Mutating a minibinder against a DUF3558 protein

The target is a DUF3558 domain-containing protein from Nocardiaceae.

Target sequence: MRPWGACLSVSVVALLGGCSSTVEGEAYPVDSIGMFDPCAVLSHDDLLNLGVDPGTQRVDLLNTHIDGFNVCSWEGSWFYLGLTSADRSLDAVEKNSTIRDLRRDEIAGRSILVYQEQGDDGDLACNVAFATAQSTAMVRVGAKFSIDRPETPCALVERAAQTIVPLLS

Starting binder sequence: MSELEREVRRIAEEMYEEPIPEEFLETFEEVEELARSDDPEDRKRAIELLEELLRALDLFIRFGKAPNAAEVLKKAVRALLRELAR

Here is the predicted structure of the unmutated complex.
Amino acid sequence: MRPWGACLSVSVVALLGGCSSTVEGEAYPVDSIGMFDPCAVLSHDDLLNLGVDPGTQRVDLLNTHIDGFNVCSWEGSWFYLGLTSADRSLDAVEKNSTIRDLRRDEIAGRSILVYQEQGDDGDLACNVAFATAQSTAMVRVGAKFSIDRPETPCALVERAAQTIVPLLS
Amino acid sequence: MSELEREVRRIAEEMYEEPIPEEFLETFEEVEELARSDDPEDRKRAIELLEELLRALDLFIRFGKAPNAAEVLKKAVRALLRELAR
Repeated sequence: MRPWGACLSVSVVALLGGCSSTVEGEAYPVDSIGMFDPCAVLSHDDLLNLGVDPGTQRVDLLNTHIDGFNVCSWEGSWFYLGLTSADRSLDAVEKNSTIRDLRRDEIAGRSILVYQEQGDDGDLACNVAFATAQSTAMVRVGAKFSIDRPETPCALVERAAQTIVPLLS
Repeated sequence: MSELEREVRRIAEEMYEEPIPEEFLETFEEVEELARSDDPEDRKRAIELLEELLRALDLFIRFGKAPNAAEVLKKAVRALLRELAR
């Protein structure tokens, strides 16, 4: 049996060569009361049509509310679907140096951004972001590790956005 | 506190002076415990925790919450996922 923790600690140290982020550090926290509730956006049928189990709904990440972000997520057979209401501007997403392959597109007459994270060498996830009246919406599809993917995360997240964008003003 | 959790805390607090939520740090300890098990269900649970942690770290990096520490932790999470999924 391998001393798992010791090997992993060495791997962490070896990865310390990353560049610093240029993300905006001055965003004001916004009380989540004023932002849309991402768990209330998709109906039971919408969730089923997107291929997720409504019974897997989870609020927040790791049981942790992150100030300025309302997060909801659901589980599919090969992926997780996430919807976030964020108190940051769409411009802050667009100008962020931590993303790659940024594309601009349009759904139902509204501008969207499609992007992946820097360092996602396996194309594990893909994101759509768009502005709403109350906050920035961010949709994420993240593939489960080691599960065959019937399509790319970007193809699925763009399809999910076609359902989600019209539901948020 | 596990050796992995202690090292991750050291990187966040000492190297970058960027505190990471305790829940994220505790996740590394839980993953380390699960990874020591020979039970395939424990391996699957460790992967699920790391996948959720990855989503949280992506938010942190995107929006400047402990961004340097979060970038390093994200690389560690990805290395762990690759190791566990072999």

All structures and binding effects described here are computed predictions; none has been measured.

Q: Binder A56, in helix 3, touches target L61. What does A56L do?

A: The mutant ranks lower than the parent sequence. Leucine reaches target L61, L62, T64 and I66, but the binder shifts and loses contacts elsewhere. The site probably has too little room for a larger side chain.

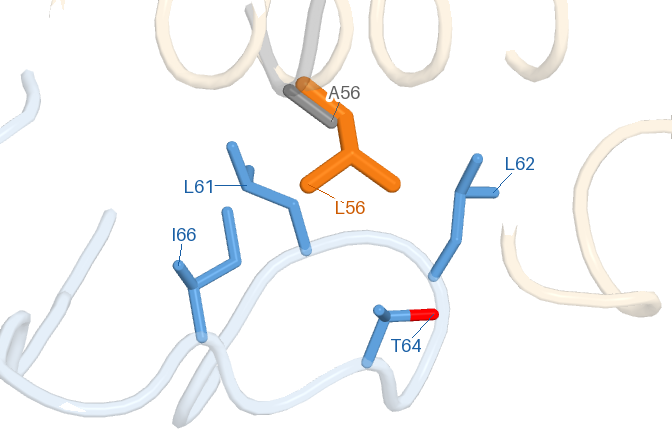
A56L beside target L61, L62, T64 and I66, with the old side chain gray, the new one orange and target residues blue. Dashes in these pictures mark polar contacts in a single prediction; the discussion ignores those that don't recur across predictions.

Q: Binder L54, also in helix 3, makes no consistent target contact. How does L54P fare?

A: It is predicted to be severely damaging, and the binder can no longer be placed reliably. Proline lacks a backbone hydrogen-bond donor and likely disrupts the helix that carries most of the interface.

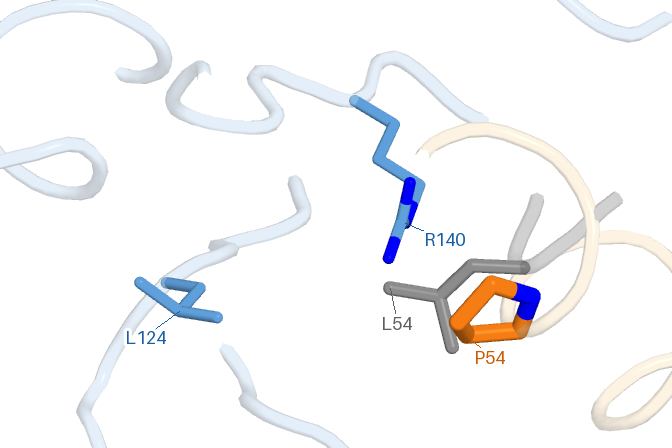
L54P, shown with target L124 and R140.

Q: Binder E48, in helix 3, lies near the similarly charged target E75. What follows from E48L?

A: Predicted binding is reduced. Leucine removes the like-charge pairing and touches target Y80, but the binder moves and its E52 leaves target L61. That rearrangement may outweigh any relief from repulsion.

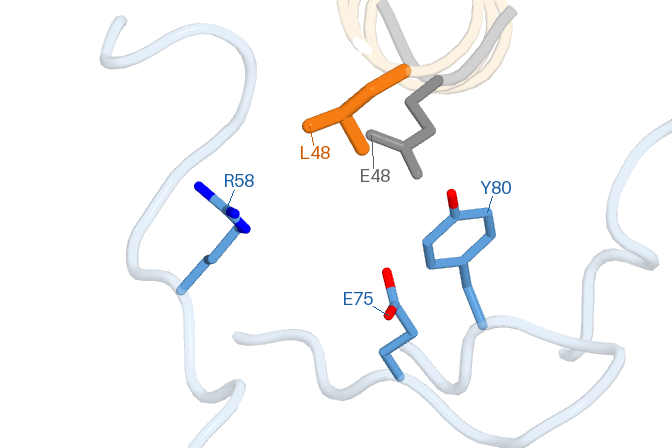
E48L with target R58, E75 and Y80.

Q: Binder F24, in helix 2, rests against target L62 and T64. How does F24N compare?

A: This mutant is less likely to bind, by the model. Asparagine hydrogen-bonds to target S11 in a shifted pose, while binder K65 loses target I66, D67 and F69. The ring probably helps hold the binder against the target's L62 loop.

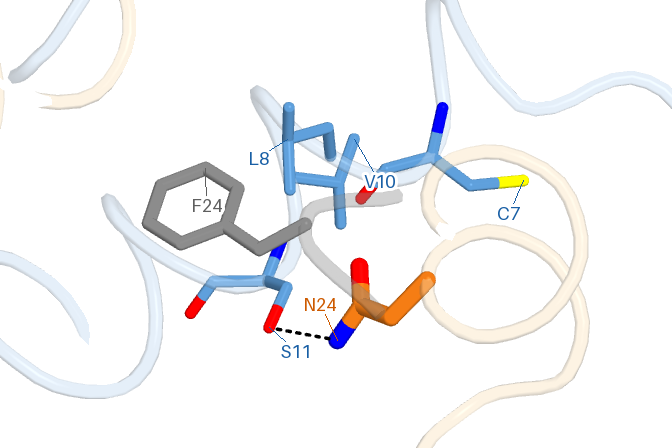
F24N near target V10 and S11, with the old binder laid onto the new pose.

Q: Binder R62, in helix 3, touches target N96 and Y115 and forms a salt bridge with target E117. What is expected of R62K?

A: Predicted binding is essentially unchanged. Although the pose shifts, lysine keeps the salt bridge and a backbone hydrogen bond to target N96, and touches target Y115 and M138. One long, positive side chain seems to substitute for another.

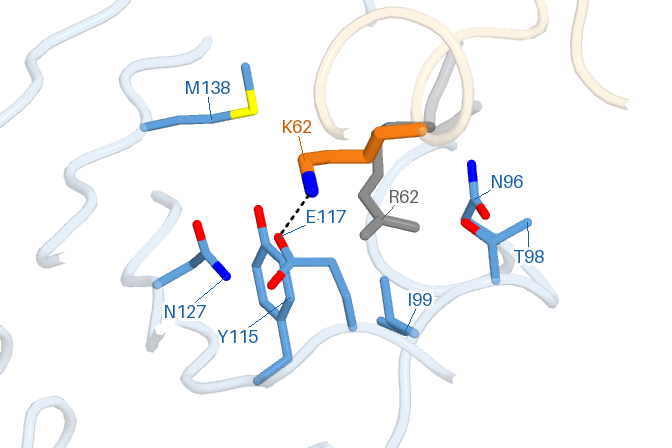
R62K among target N96, Y115, E117 and M138.

Q: The parent sequence still has R62 paired with target E117. What happens with R62V?

A: The mutant ranks far higher and becomes the parent sequence. Valine gives up the salt bridge, nestles against target V93, N96 and Y115, and keeps the backbone hydrogen bond. As the binder resettles, its F24 meets target I66 and its T27 meets target L62. A compact nonpolar group apparently suits this site better than a long, charged one.

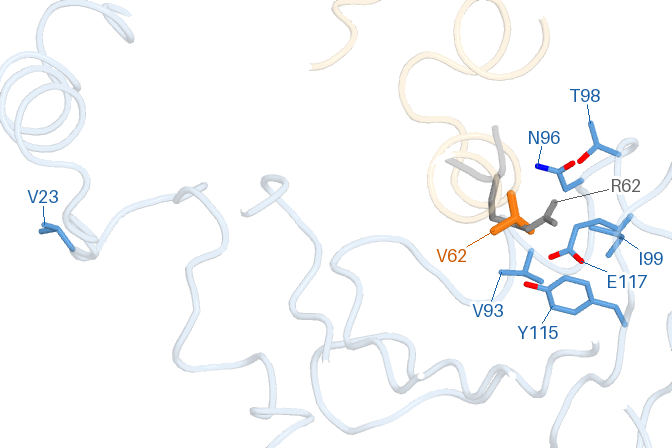
R62V among target V93, N96, Y115 and E117.

Q: Binder L59, in helix 3, now contacts target T84 and M138. What does L59W do?

A: It is expected to hurt badly. Tryptophan lies against target I66, F69 and V71 instead, and binder V62 loses its packing with target V93, N96 and Y115. The large ring probably pushes the helix out of its seat.

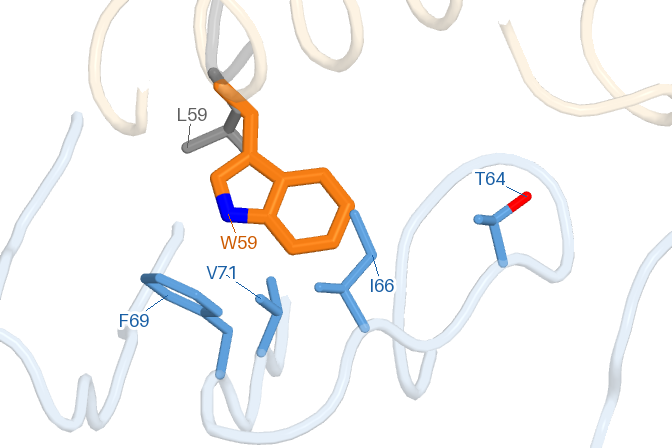
L59W near target I66, F69 and V71, with the old binder laid onto the new pose.

Q: Binder F63, in helix 3, sits among target F69, A86, R88, V93, T136 and M138. How does F63N fare?

A: It ranks lower. Of those partners, asparagine retains only F69 and R88, and binder V62 also loses packing. A small polar group likely cannot fill this largely nonpolar pocket.

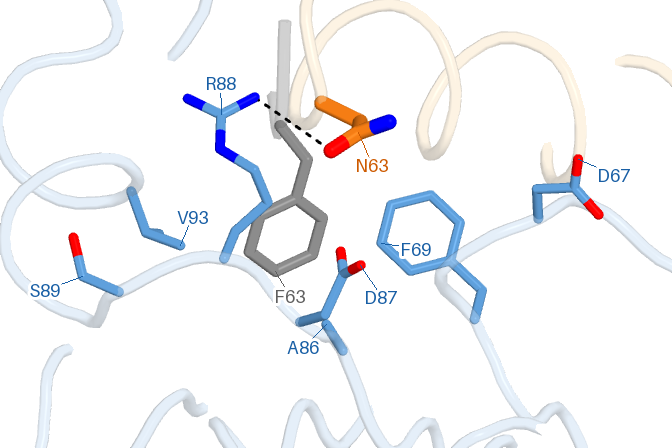
F63N with target F69, A86, R88 and V93.

Q: In the current parent sequence, F24 touches target L62 and I66. What is the effect of F24D?

A: Predicted binding is sharply reduced. The pose changes, with aspartate touching target V10 and hydrogen-bonding to target S11, while helix 2 loses contacts with target L62 and T64. As with asparagine, new hydrogen bonds seem a poor exchange for hydrophobic packing.

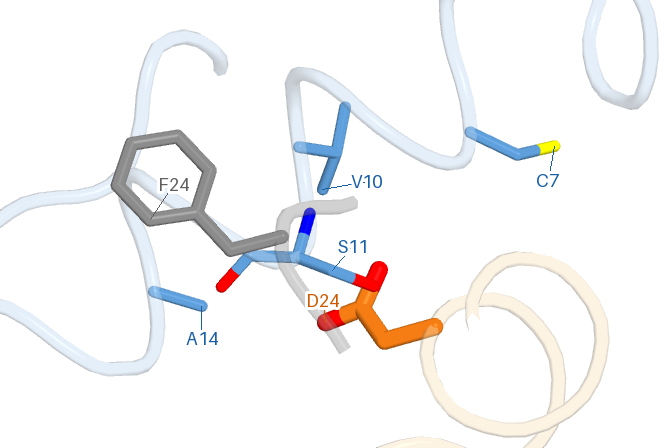
F24D near target V10 and S11, with the old binder laid onto the new pose.

Q: Binder R78, in helix 4, touches target G119 and hydrogen-bonds to its backbone. What does the charge reversal R78E do?

A: It is predicted to be tolerated, with no clear gain. Glutamate makes no lasting target contact, suggesting that the arginine's interaction contributes little.

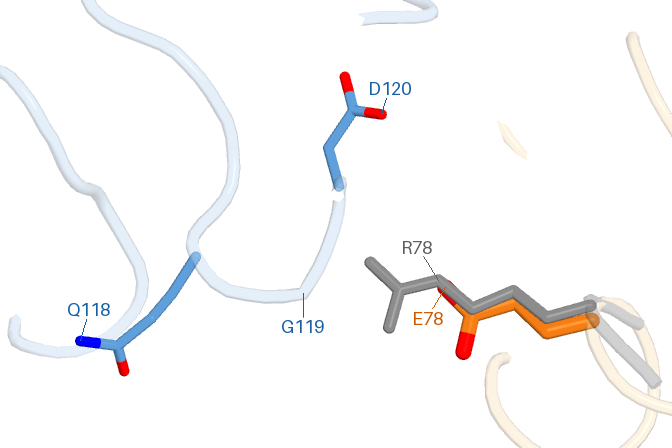
R78E with target Q118, G119 and D120.

Q: Binder E23, in helix 2, lies against target T64. How does E23F compare?

A: The mutant ranks about level with the parent sequence. Phenylalanine touches target L62, T64 and I66, but binder T27 loses target L62 and binder K65 loses target I66. The gains and losses may cancel.

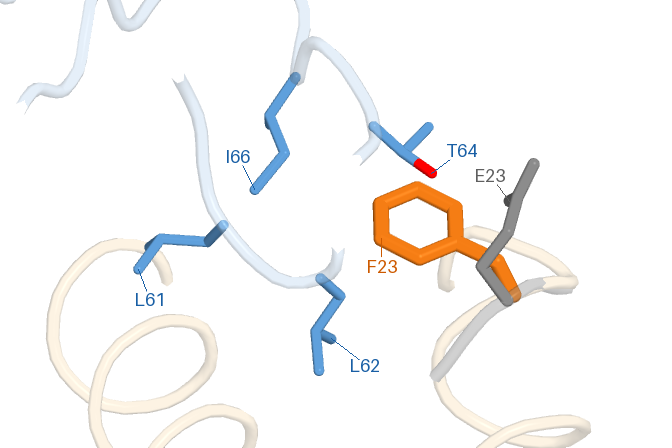
E23F beside target L62, T64 and I66.

Q: Binder K65, in a loop, touches target I66 and F69, hydrogen-bonds to the backbone of target D67, and sits near the positive target R88. What follows from K65Q?

A: Predicted binding stays about the same. Glutamine gives up those contacts and hydrogen-bonds to target R88. Replacing repulsion with a hydrogen bond plausibly offsets the losses.

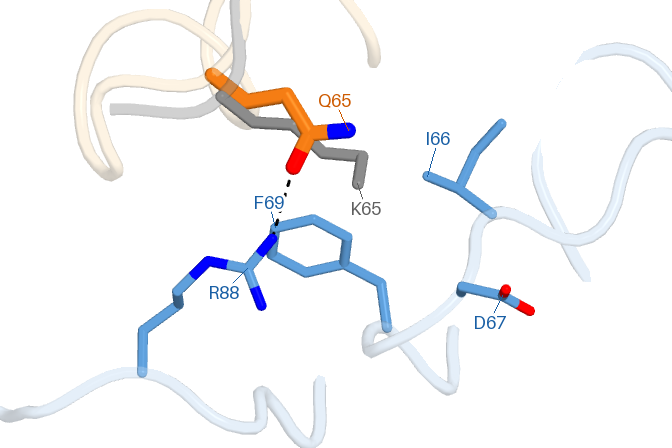
K65Q with target I66, D67, F69 and R88.

Q: Binder A85, in helix 4, touches target F145, and its backbone hydrogen-bonds to target S146. What is expected of A85T?

A: Predicted binding is improved, and the mutation joins R62V in the parent sequence. Threonine stays against target F145 without that hydrogen bond. Binder E51 gains packing with target F145, and binder R55 trades target Y80 for R140. The slightly larger side chain may seat this region better, though the contacts do not establish why.

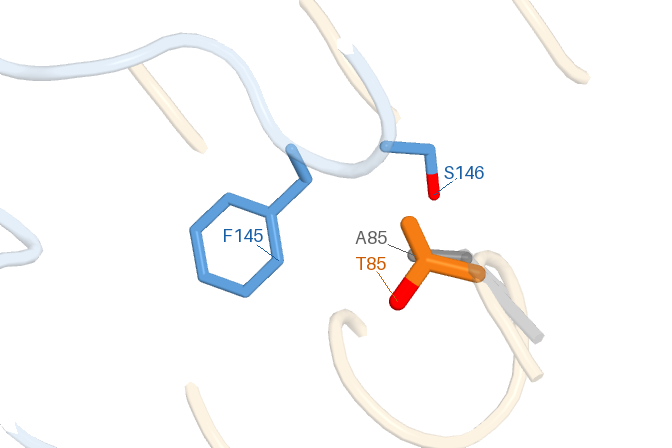
A85T beside target F145 and S146.

Q: Binder L53, in helix 3, contacts target L62. What happens with L53S?

A: The model makes this mutant far less likely to bind. Serine only grazes target L62. Losing hydrophobic contact is the likely cause, and serine may also destabilize the helix.

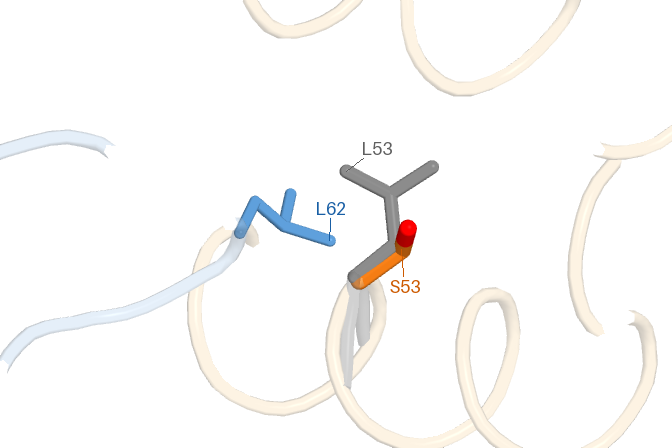
L53S with target L62.

Q: Binder R78 still rests against target G119. How does R78F fare?

A: It ranks about the same as the parent sequence. The ring touches target L124 instead, apparently an even trade.

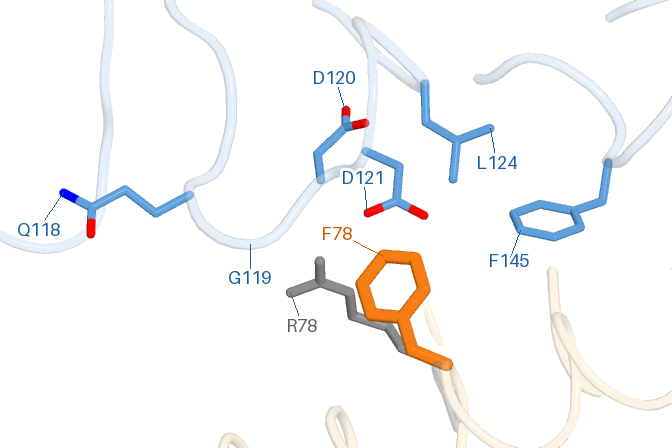
R78F with target G119, D121 and L124.

Q: R78S puts a small polar residue in place of that same arginine beside target G119. What does it do?

A: It is expected neither to help nor to hurt. Serine has no persistent target partner. With glutamate and phenylalanine also tolerated, this position seems to matter little.

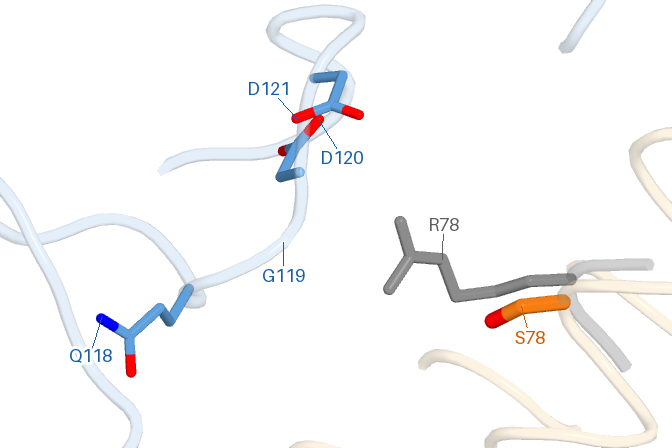
R78S with target Q118, G119, D120 and D121.

Q: Binder R55, in helix 3, lies against target R140. What is the effect of R55W?

A: Predicted binding is about unchanged, so the parent sequence stays. Tryptophan reaches target L61, V71, S73, G82 and R140, while binder D58 loses packing with target R140 and binder L59 with target M138. The ring may gain its contacts at its neighbors' expense.

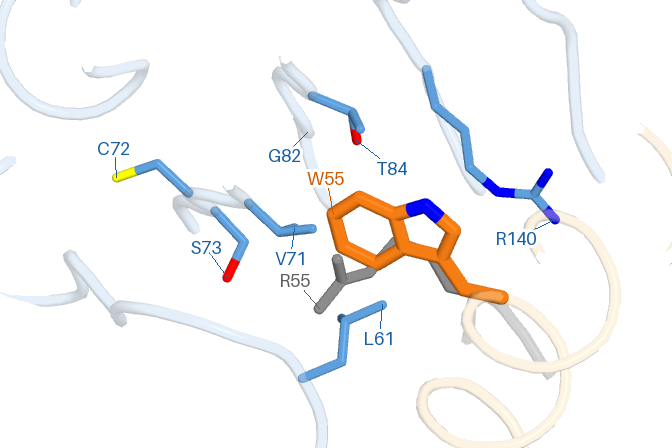
R55W among target L61, V71, S73, G82 and R140.

The best design carries R62V and A85T. It ranks far higher than the starting sequence, and its interface is predicted with confidence.

Final binder sequence: MSELEREVRRIAEEMYEEPIPEEFLETFEEVEELARSDDPEDRKRAIELLEELLRALDLFIVFGKAPNAAEVLKKAVRALLRELTR

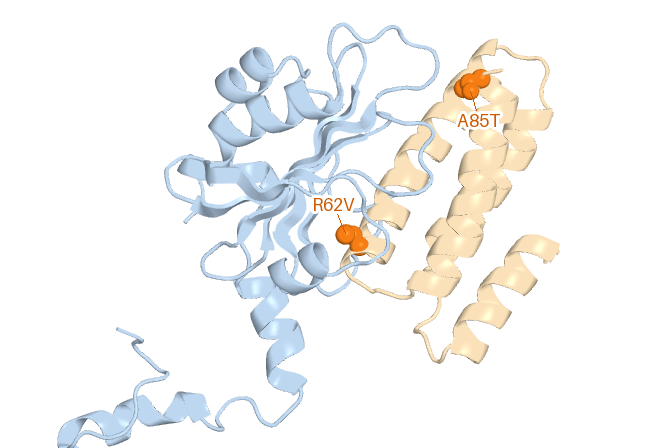
The final complex, with the target pale blue, the binder pale orange and the R62V and A85T side chains as orange spheres.

The predictions favor an intact helix 3 presenting nonpolar side chains of well-matched size. Binder position 62 does best, among the residues tried, with a compact valine against target V93, N96 and Y115. Position 63 favors its aromatic ring in the adjoining pocket, and position 59 a leucine near target T84 and M138. Against target L61 and L62, the preferred binder residues are hydrophobic F24 and L53 and a small A56, while threonine at binder position 85 is favored beside target F145.

Polar contacts surround this core: binder E51 hydrogen-bonds to target Y80, and binder E52, D58 and R82 form salt bridges with target R58, R140 and D121, respectively, though no mutant tests them directly. Binder positions 23, 55, 65 and 78 tolerate the mutations tried without clear benefit. In the binder, the predictions argue against proline within helix 3, extra bulk at 56 or 59, small polar residues at 24, 53 or 63, and leucine at 48.